# Mutating an antibody Fv against a bacterial zinc finger protein

## The starting design

The starting design was an antibody Fv set against a mostly loop-covered face of a bacterial zinc finger CHC2-type domain-containing protein, possibly a single domain of it.

Target: MIEAPWTDAQVENLNRWQQSGHVHPFTCPNHHDASRVLIAKPDGWHCPGCEYTQTWAHAGMVLGPPPDPFQGLRR

Starting Fv: VH: QVQLQESGGGLVNLGGSMTLSCVASGFTLSDSTLSWVRQTPEKTLELVAAILQGNDRTYYPDTLKGRVTISRDNAKKTLYLQMSSLNFEDTALYYCARDDFDPPYSLYWGQGTTVTVSS VL: DIELTQSPPSLPVSLGDQVSISCRSSQSVEDFFGNEMLHWYLQKPGQSPKLVIYKVSNRDSGVPDRFSGSGSGTDFTLKISRVAAEDLGLYFCSQNVEPIITFGSGTKLEIK

Backbone model:
């Protein structure tokens, strides 16, 4: 696992993971109707719907999502 | 709590078109991959269309590509399936489904709406 | 796409029997975090499918302990000890390790 603070490149890769659509995103543990998909910032993960934060990420996520397996099948 | 309710099914002529709706509540639609899954009269389950979480990227099986469209309206909390050029193989019970990324990590199913294609 | 081969297609039983249903995947159903995303659903007549077992071996809330799931890699099994009347219906395995979900062909559990 990789502790915050994260570099700008790592933050970009983490957010690419969360918005890729072909991998399961890292989510907030709190139950609410607002979005629970965490957003990466230099100081850690932040929930857009509550005050939850987390200061670590899985090491593989900082490299961005794996290739899109559906690239030829969209539309 | 999560709720999904399909509507818009019924009898439709061969070669016709129709739109199915799925009204959802209890979650932010863009947080989840949402799908239309149909159950044939032989009881097999088939993916019809998916719209991916976090973006508007869509997937269609090759056999349906070009005549089905999945879309969502986040303000109305509604998932849509547009189908055209309907044939007898499209007769099925159509479910909307939510692919949940939280425990239990499984699909949450709606109630289904029946489409019957007749000549 | 990940194909799921489910067998048998039909299981005629007497109440109290022990039964097993097999599901084989064409490739791994393991996600990035090591979770095997293989699930079992029961569809009773006139109802939508309901979750029974998630991630191979975990019973959903309210599912009796006569249901158990096992397996790893590409071979998975649902077992039902002492089949009860409420267990009858159509069983499916399913995977959602990729956003494109797929299903086994179904197994009908019915009184012989």
């Amino acid at each position: 696992m990789i502790e915050a603070p994260w570099t700008d490149a790592q933050v970009e890769n983490l957010n690419r993971w969360q918005q890729s659509g072909h991998v399961h995103p890292f989510t907030c543990p709190n139950h609410h109707d607002a979005s629970r998909v965490l957003i990466a910032k230099p100081d850690g993960w932040h929930c857009p719907g509550c005050e939850y934060t987390q200061t670590w990420a899985h090491a593989g996520m900082v490299l961005g999502p794996p290739p899109d397996p559906f690239q030829g099948l969209r539309r | 709590q999560v709720q999904l309710q399909e509507s818009g099914g019924g009898l439709v002529n061969l070669g016709g078109s129709m739109t199915l709706s799925c009204v959802a509540s209890g979650f932010t639609l863009s947080d989840s991959t949402l799908s239309w899954v149909r159950q044939t009269p032989e009881k097999t389950l088939e993916l019809v269309a998916a719209i991916l979480q976090g973006n508007d990227r869509t997937y269609y099986p090759d056999t349906l590509k070009g005549r089905v469209t999945i879309s969502r309206d986040n303000a109305k909390k509604t998932l849509y399936l547009q189908m055209s050029s309907l044939n007898f193989e499209d007769t099925a019970l159509y479910y909307c489904a939510r692919d949940d990324f939280d425990p239990p990590y499984s699909l949450y199913w709606g109630q289904g709406t029946t489409v019957t294609v007749s000549s | 796409d990940i194909e799921l081969t489910q067998s048998p297609p039909s299981l005629p039983v007497s109440l109290g029997d022990q039964v097993s249903i097999s599901c084989r995947s064409s490739q791994s159903v393991e996600d990035f975090f090591g979770n095997e995303m293989l699930h079992w659903y029961l569809q009773k007549p006139g109802q939508s499918p309901k979750l029974v077992i998630y991630k191979v071996s975990n019973r959903d809330s309210g599912v009796p302990d006569r249901f158990s799931g096992s397996g790893s890699g590409t071979d998975f099994t649902l077992k039902i000890s002492r089949v009860a009347a409420e267990d009858l219906g159509l069983y499916f395995c399913s995977q959602n390790v990729e956003p494109i979900i797929t299903f086994g062909s179904g197994t009908k559990l019915e009184i012989k």

All structures here were computer models, and the effects on binding were predicted from them rather than measured. Antibody residues carry HC or LC (heavy or light chain) and are numbered sequentially along each chain. Residues without a prefix belong to the target.

The HC supplied most of the polar contacts. In CDR-H1, HC T28 and HC D31 hydrogen-bonded along the loop from D33 to R36. In CDR-H2, HC Q53, HC N55 and HC R57 bonded to the backbone from Q18 to S20, and HC R57 formed a salt bridge with D68. CDR-H3 lay against H24 and P25, with HC D102 paired to R36. The LC mainly contributed packing, with CDR-L1 on W17 and CDR-L3 on H22 and F70.

## HC F101->L

HC F101, in CDR-H3, had rested on H24 and P25. Following HC F101->L, predicted binding to the target was enhanced, and the mutant became the current lead.

The leucine kept P25 and touched T27 instead of H24. Elsewhere, HC K65 left R75 and LC N96 lost its backbone hydrogen bond to H24. These contacts did not explain the gain, though a smaller hydrophobic side chain may have fitted the loop more easily.

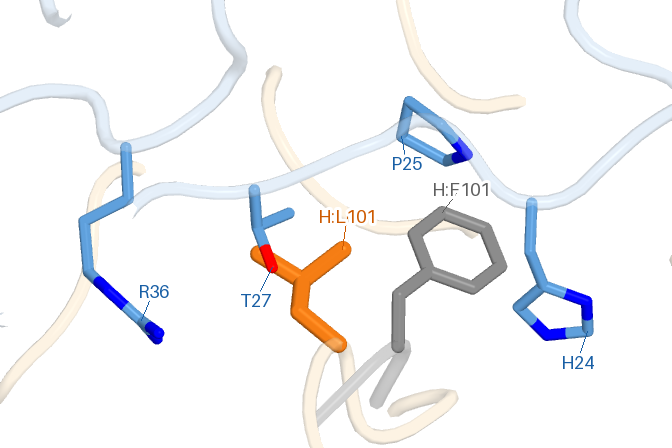
HC F101->L beside H24, P25, T27 and R36, with the old side chain gray, the new one orange and the target's residues blue. Throughout, dashed lines are the polar contacts of just the one model drawn; some don't hold up in repeat predictions, and the text doesn't count them.

## HC T28->R + HC L52->Y + LC M37->S

HC T28 had hydrogen-bonded to the backbone of D33 and S35, HC L52 had packed on G21, and LC M37 had grazed H24. The effect on the Fv's predicted hold on the target was a severe loosening.

The mutant could not be placed reliably and was dropped. Arginine may have been too long to replace threonine's close-range bonds, or tyrosine too bulky beside G21, but the causes could not be separated.

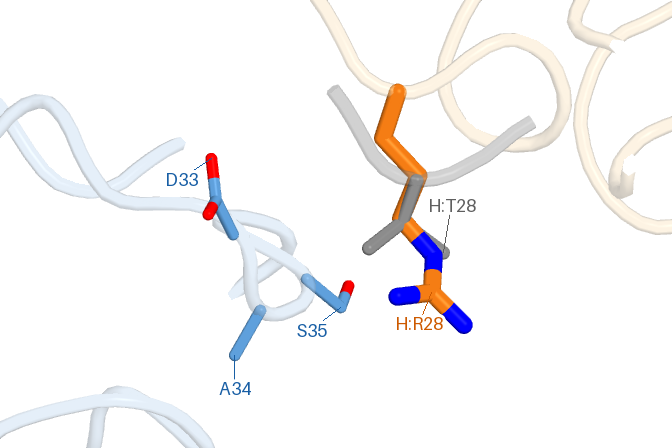
HC T28->R near D33, A34 and S35.

## HC N55->S + HC Y59->Q + HC L101->Y

HC N55 had bonded to the S20 backbone, HC Y59 had no lasting target contact, and HC L101 had covered P25 and T27. In terms of predicted binding, the combination was a long step backward from the current lead.

No trustworthy binding arrangement emerged. Serine might have fallen short of S20, and tyrosine returned a large ring to the place where leucine had outdone phenylalanine.

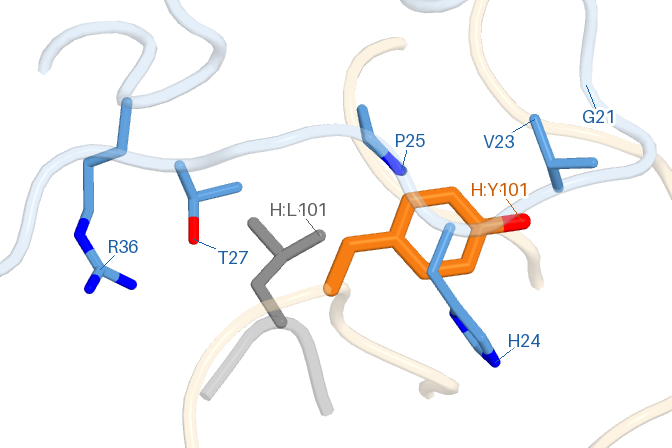
HC L101->Y with H24, P25, T27 and neighboring target residues.

## HC Q53->Y + HC N55->T + HC T58->Y

Within CDR-H2, HC Q53 had bonded to the Q18 backbone and packed on P25, HC N55 had bonded to S20, and HC T58 had brushed R74 and R75. Following these mutations, predicted binding was sharply reduced.

The modelled complex was too uncertain to read. Side-chain amides are good partners for exposed backbone, and losing both at once may have released this stretch of the target.

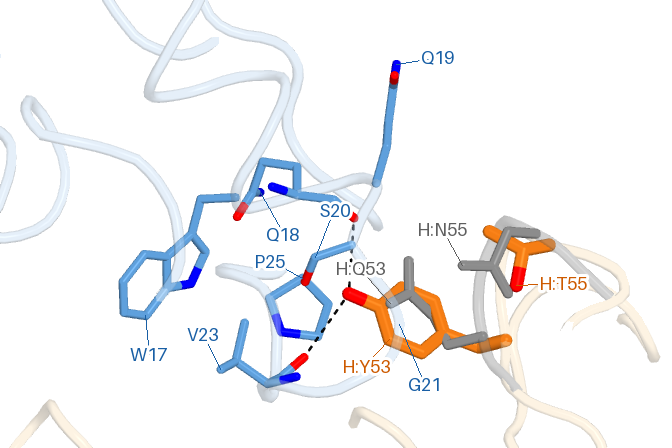
HC Q53->Y + HC N55->T facing Q18, Q19, S20 and P25.

## HC F27->Y + HC D31->G + LC F33->L

HC F27 had only skimmed D33. HC D31 had bonded to S35 and the R36 backbone while touching V37, and LC F33 had lain against W17, H58 and M61. With all three changed, the expected hold on the target was much looser.

The Fv found no convincing position. Glycine removed a hydrogen-bonding side chain and leucine shrank an aromatic surface, either of which could have mattered.

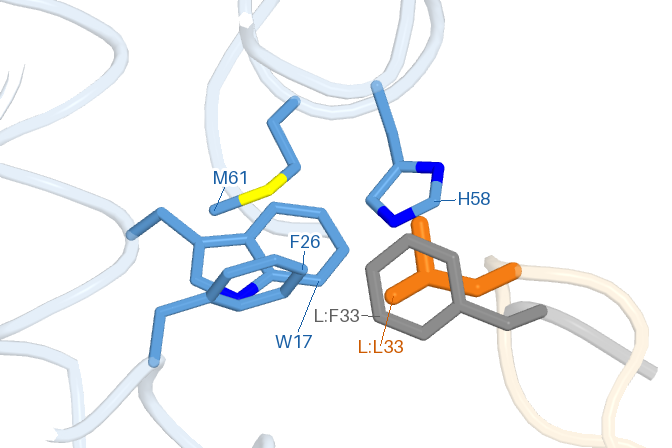
LC F33->L near W17, H58 and M61.

## HC L52->Y + HC Y59->D + LC F32->K

HC L52 had sat on G21, HC Y59 had no regular partner, and LC F32 had packed against W17 and G60. For predicted binding, this set fell far behind the current lead.

Its placement was again unreliable. Lysine brought a charge to a largely nonpolar patch, a plausible cost. HC L52->Y had now appeared in two poor mutants, though never alone.

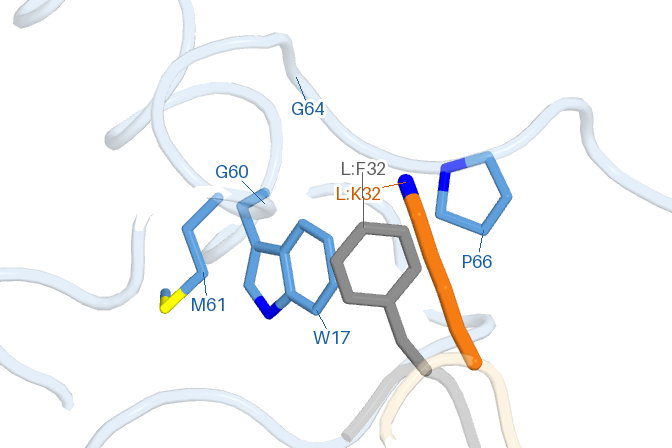
LC F32->K near W17, G60 and P66.

## LC F32->Y

This mutation added only a hydroxyl to the ring that had packed on W17 and G60. Following LC F32->Y, predicted binding was essentially unaltered, so the lead kept its phenylalanine.

The tyrosine stayed on W17 and exchanged G60 for V23 and P66. The shared ring probably did the useful work, since the hydroxyl found no hydrogen-bond partner on the target.

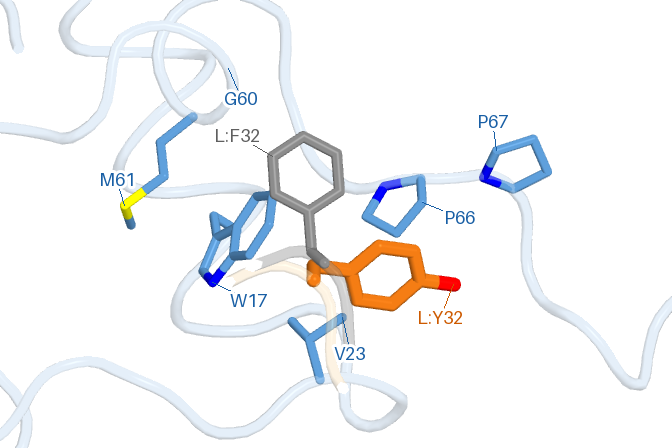
LC F32->Y among W17, V23, G60 and P66.

## HC L29->F + HC Q53->S + HC D99->R

HC L29 had made no consistent target contact, HC Q53 had engaged Q18 and P25, and HC D99 had just reached H24. The change left the predicted hold far looser.

No dependable complex was obtained. Serine may have been too short for Q18, while the larger side chains at HC 29 and HC 99, the latter reversing a charge, could have distorted the antibody's own loops.

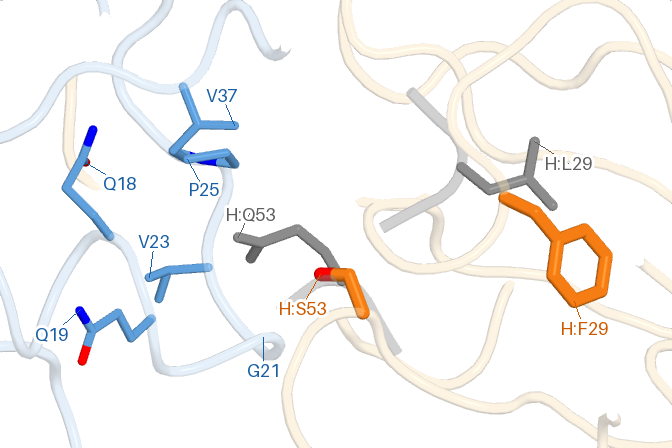
HC Q53->S + HC L29->F with Q18, P25 and V37.

## HC D99->E

HC D99, at the start of CDR-H3, had made only glancing contact with H24, and glutamate lengthened it by one methylene. In terms of predicted binding, HC D99->E was a major step backward.

The bound position became uncertain although the charge was unchanged. So faint a contact could not account for this. Aspartate may have supported the shape of CDR-H3 in a space too tight for anything longer, which would also fit the arginine mutant.

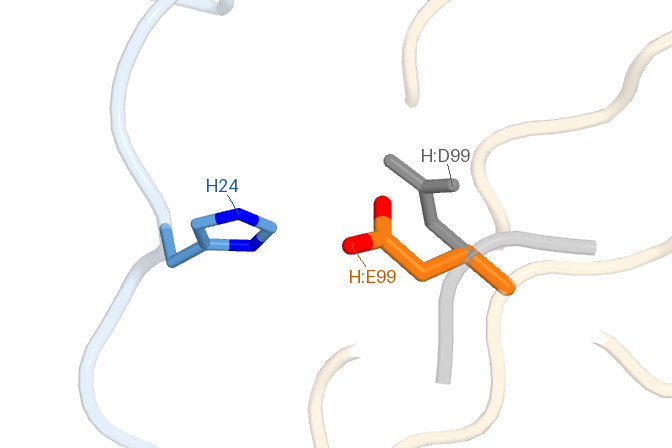
HC D99->E beside H24.

## HC D31->I + HC Q53->S + LC M37->E

HC D31 had bonded to S35 and R36, HC Q53 had bonded to Q18, and LC M37 had sat at the edge of H24. Following the three mutations, predicted binding was greatly reduced.

The modelling did not settle on a credible interface. Isoleucine's side chain cannot hydrogen-bond, and serine has less reach than glutamine, so lost polar anchoring was a reasonable suspicion. The new charge at LC 37 could also have contributed.

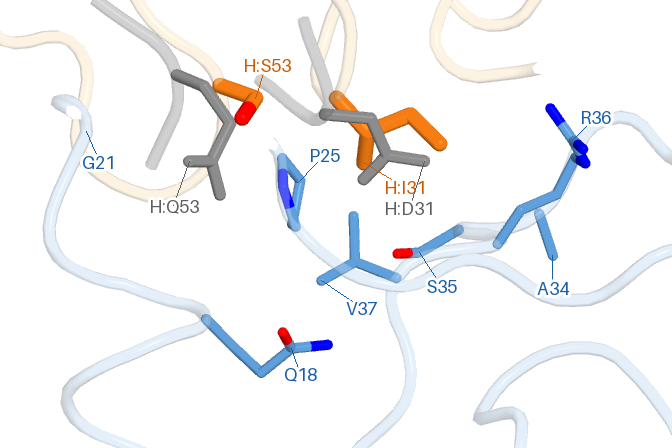
HC D31->I + HC Q53->S with Q18, P25, S35, R36 and V37.

## LC E98->Y + LC P99->S + LC I100->F

In CDR-L3, LC E98 had touched P69, LC P99 had packed on H22 and F70, and LC I100 had also met F70. The effect on the predicted hold was a large tightening, and this mutant became the current lead.

LC Y98 spread across H22, V23, P69 and F70. LC S99 hydrogen-bonded to the G21 backbone, and the backbones of both new residues bonded to R74. LC F100 packed on F70 and L73. The HC gained as well: HC L52 reached R74, HC T58 made a backbone-to-backbone bond with R75, and HC Y105 met H24.

An aromatic ring probably suited this ring-rich patch better than a carboxylate, and removing proline freed a backbone amide. The credit belonged to the three mutations together.

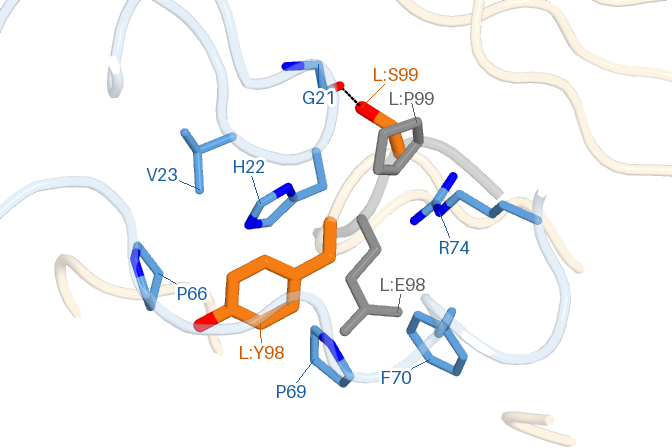
LC E98->Y + LC P99->S against G21, H22, V23, P69, F70 and R74.

## HC L52->Q

HC L52 had been packing on both G21 and R74. In terms of predicted binding, HC L52->Q was neither a gain nor a loss, and leucine was retained.

Glutamine kept both contacts and added a hydrogen bond to the G21 backbone, while HC R57 shifted from R74 to R75. The new bond may only have repaid the cost of taking an amide out of water.

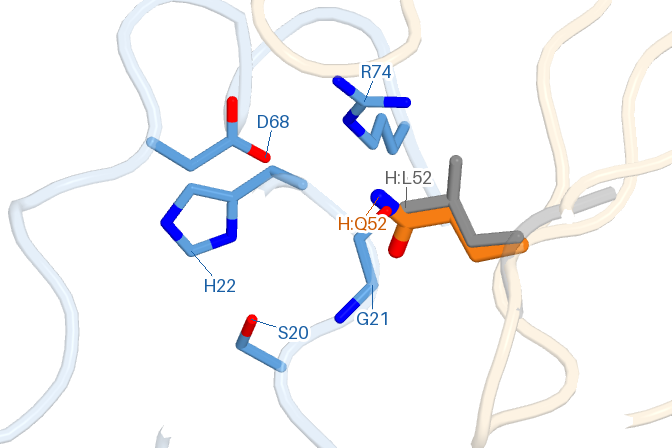
HC L52->Q near G21, H22 and R74.

## HC L52->A

The same leucine, lying against G21 and R74, was cut back to a methyl group. Following HC L52->A, predicted binding was reduced, and the lead stood.

Alanine touched G21 but not R74. HC R57 also lost R74, HC Y105 left H24, and HC T28 lost its backbone-to-backbone bond with D33. Taken with the glutamine result, this suggested that reach mattered more here than polarity.

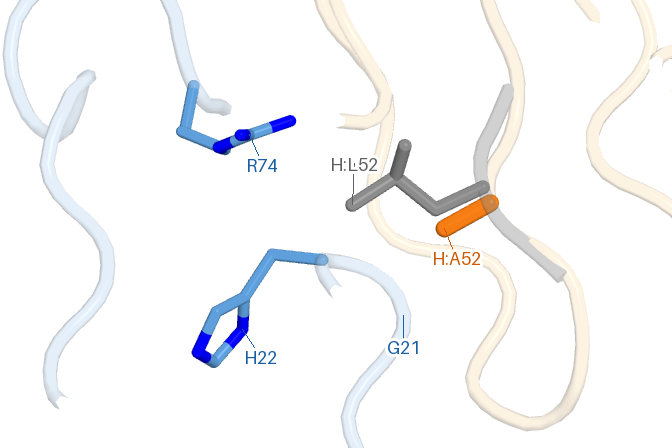
HC L52->A near G21, H22 and R74.

## HC Q53->L + HC R57->E + LC F33->Q

HC Q53 had held Q18 and P25, HC R57 had leaned on R74, and LC F33 had covered W17, H58 and M61. The change was predicted to loosen the Fv's hold drastically.

The mutant had no well-defined place on the target. It gave up a hydrogen-bonding amide and an aromatic ring together. Glutamate might have attracted R74, but could also have been repelled by nearby D68.

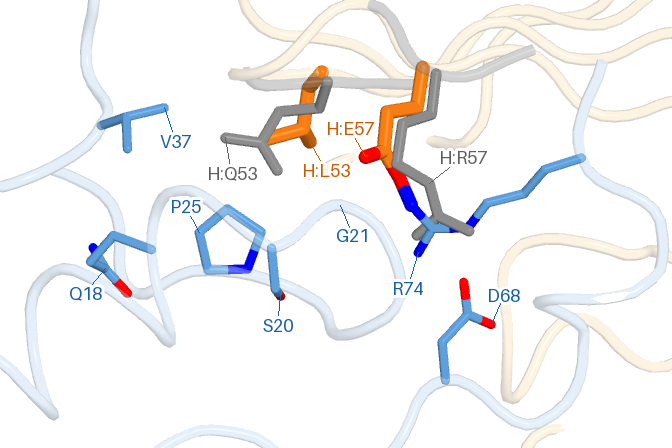
HC Q53->L + HC R57->E with Q18, P25, D68 and R74.

## HC Y59->Q + HC D100->E + LC F100->D

HC Y59 had come to pack on L73, HC D100 had lightly touched H24, and LC F100 had rested on F70 and L73. In terms of predicted binding, the combination was an improvement over the current lead and replaced it.

HC Q59 kept L73 and hydrogen-bonded to R74. HC E100 remained marginal, and LC D100 kept F70 but lost L73. The bond to R74 was a plausible source of the gain, though none of these mutations was tested alone. HC Y59->Q had also appeared in a poor mutant, so its companions or the remodelled CDR-L3 probably made the difference.

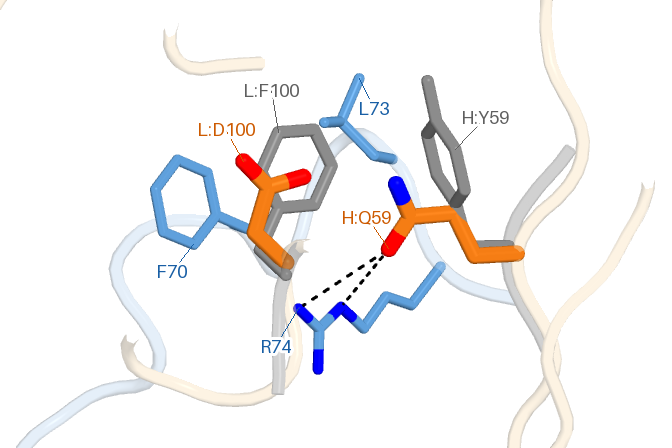
LC F100->D + HC Y59->Q near F70, L73 and R74.

## The final design

The best design carried HC Y59->Q + HC D100->E + HC F101->L + LC E98->Y + LC P99->S + LC I100->D. It was predicted to bind far better than the start, with a confidently modelled interface in which HC L101 packed on H24 and T27.

Final Fv: VH: QVQLQESGGGLVNLGGSMTLSCVASGFTLSDSTLSWVRQTPEKTLELVAAILQGNDRTQYPDTLKGRVTISRDNAKKTLYLQMSSLNFEDTALYYCARDELDPPYSLYWGQGTTVTVSS VL: DIELTQSPPSLPVSLGDQVSISCRSSQSVEDFFGNEMLHWYLQKPGQSPKLVIYKVSNRDSGVPDRFSGSGSGTDFTLKISRVAAEDLGLYFCSQNVYSDITFGSGTKLEIK

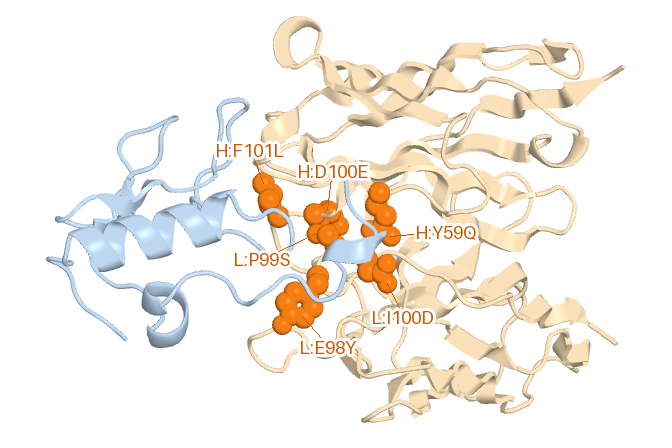
The whole final complex, with the target pale blue, the Fv pale orange and side chains that differ from the start as orange spheres.

## What this target wants

The predictions favored polar side chains along the target's exposed backbone: HC T28 and HC D31 from D33 to R36, and HC Q53 and HC N55 from Q18 to S20. The final model also kept salt bridges from HC R57 to D68 and from HC D102 to R36. Mutants that replaced any of these bonding residues fared badly, although always with other mutations present, and HC D102 was never varied.

Nonpolar patches favored rings at LC 32 and LC 33 against W17, and leucine over phenylalanine at HC 101. The largest predicted gain came with the CDR-L3 set that laid LC Y98 across H22, V23, P69 and F70 and bonded LC S99 to G21. LC 100 did not need to stay aromatic. R74 appeared to reward a medium-length side chain at HC 52, either leucine or glutamine, and possibly a hydrogen-bonding one at HC 59.

The clearest things to avoid were shortening HC 52 to alanine and lengthening HC D99, which hardly touched the target yet was predicted not to tolerate even glutamate.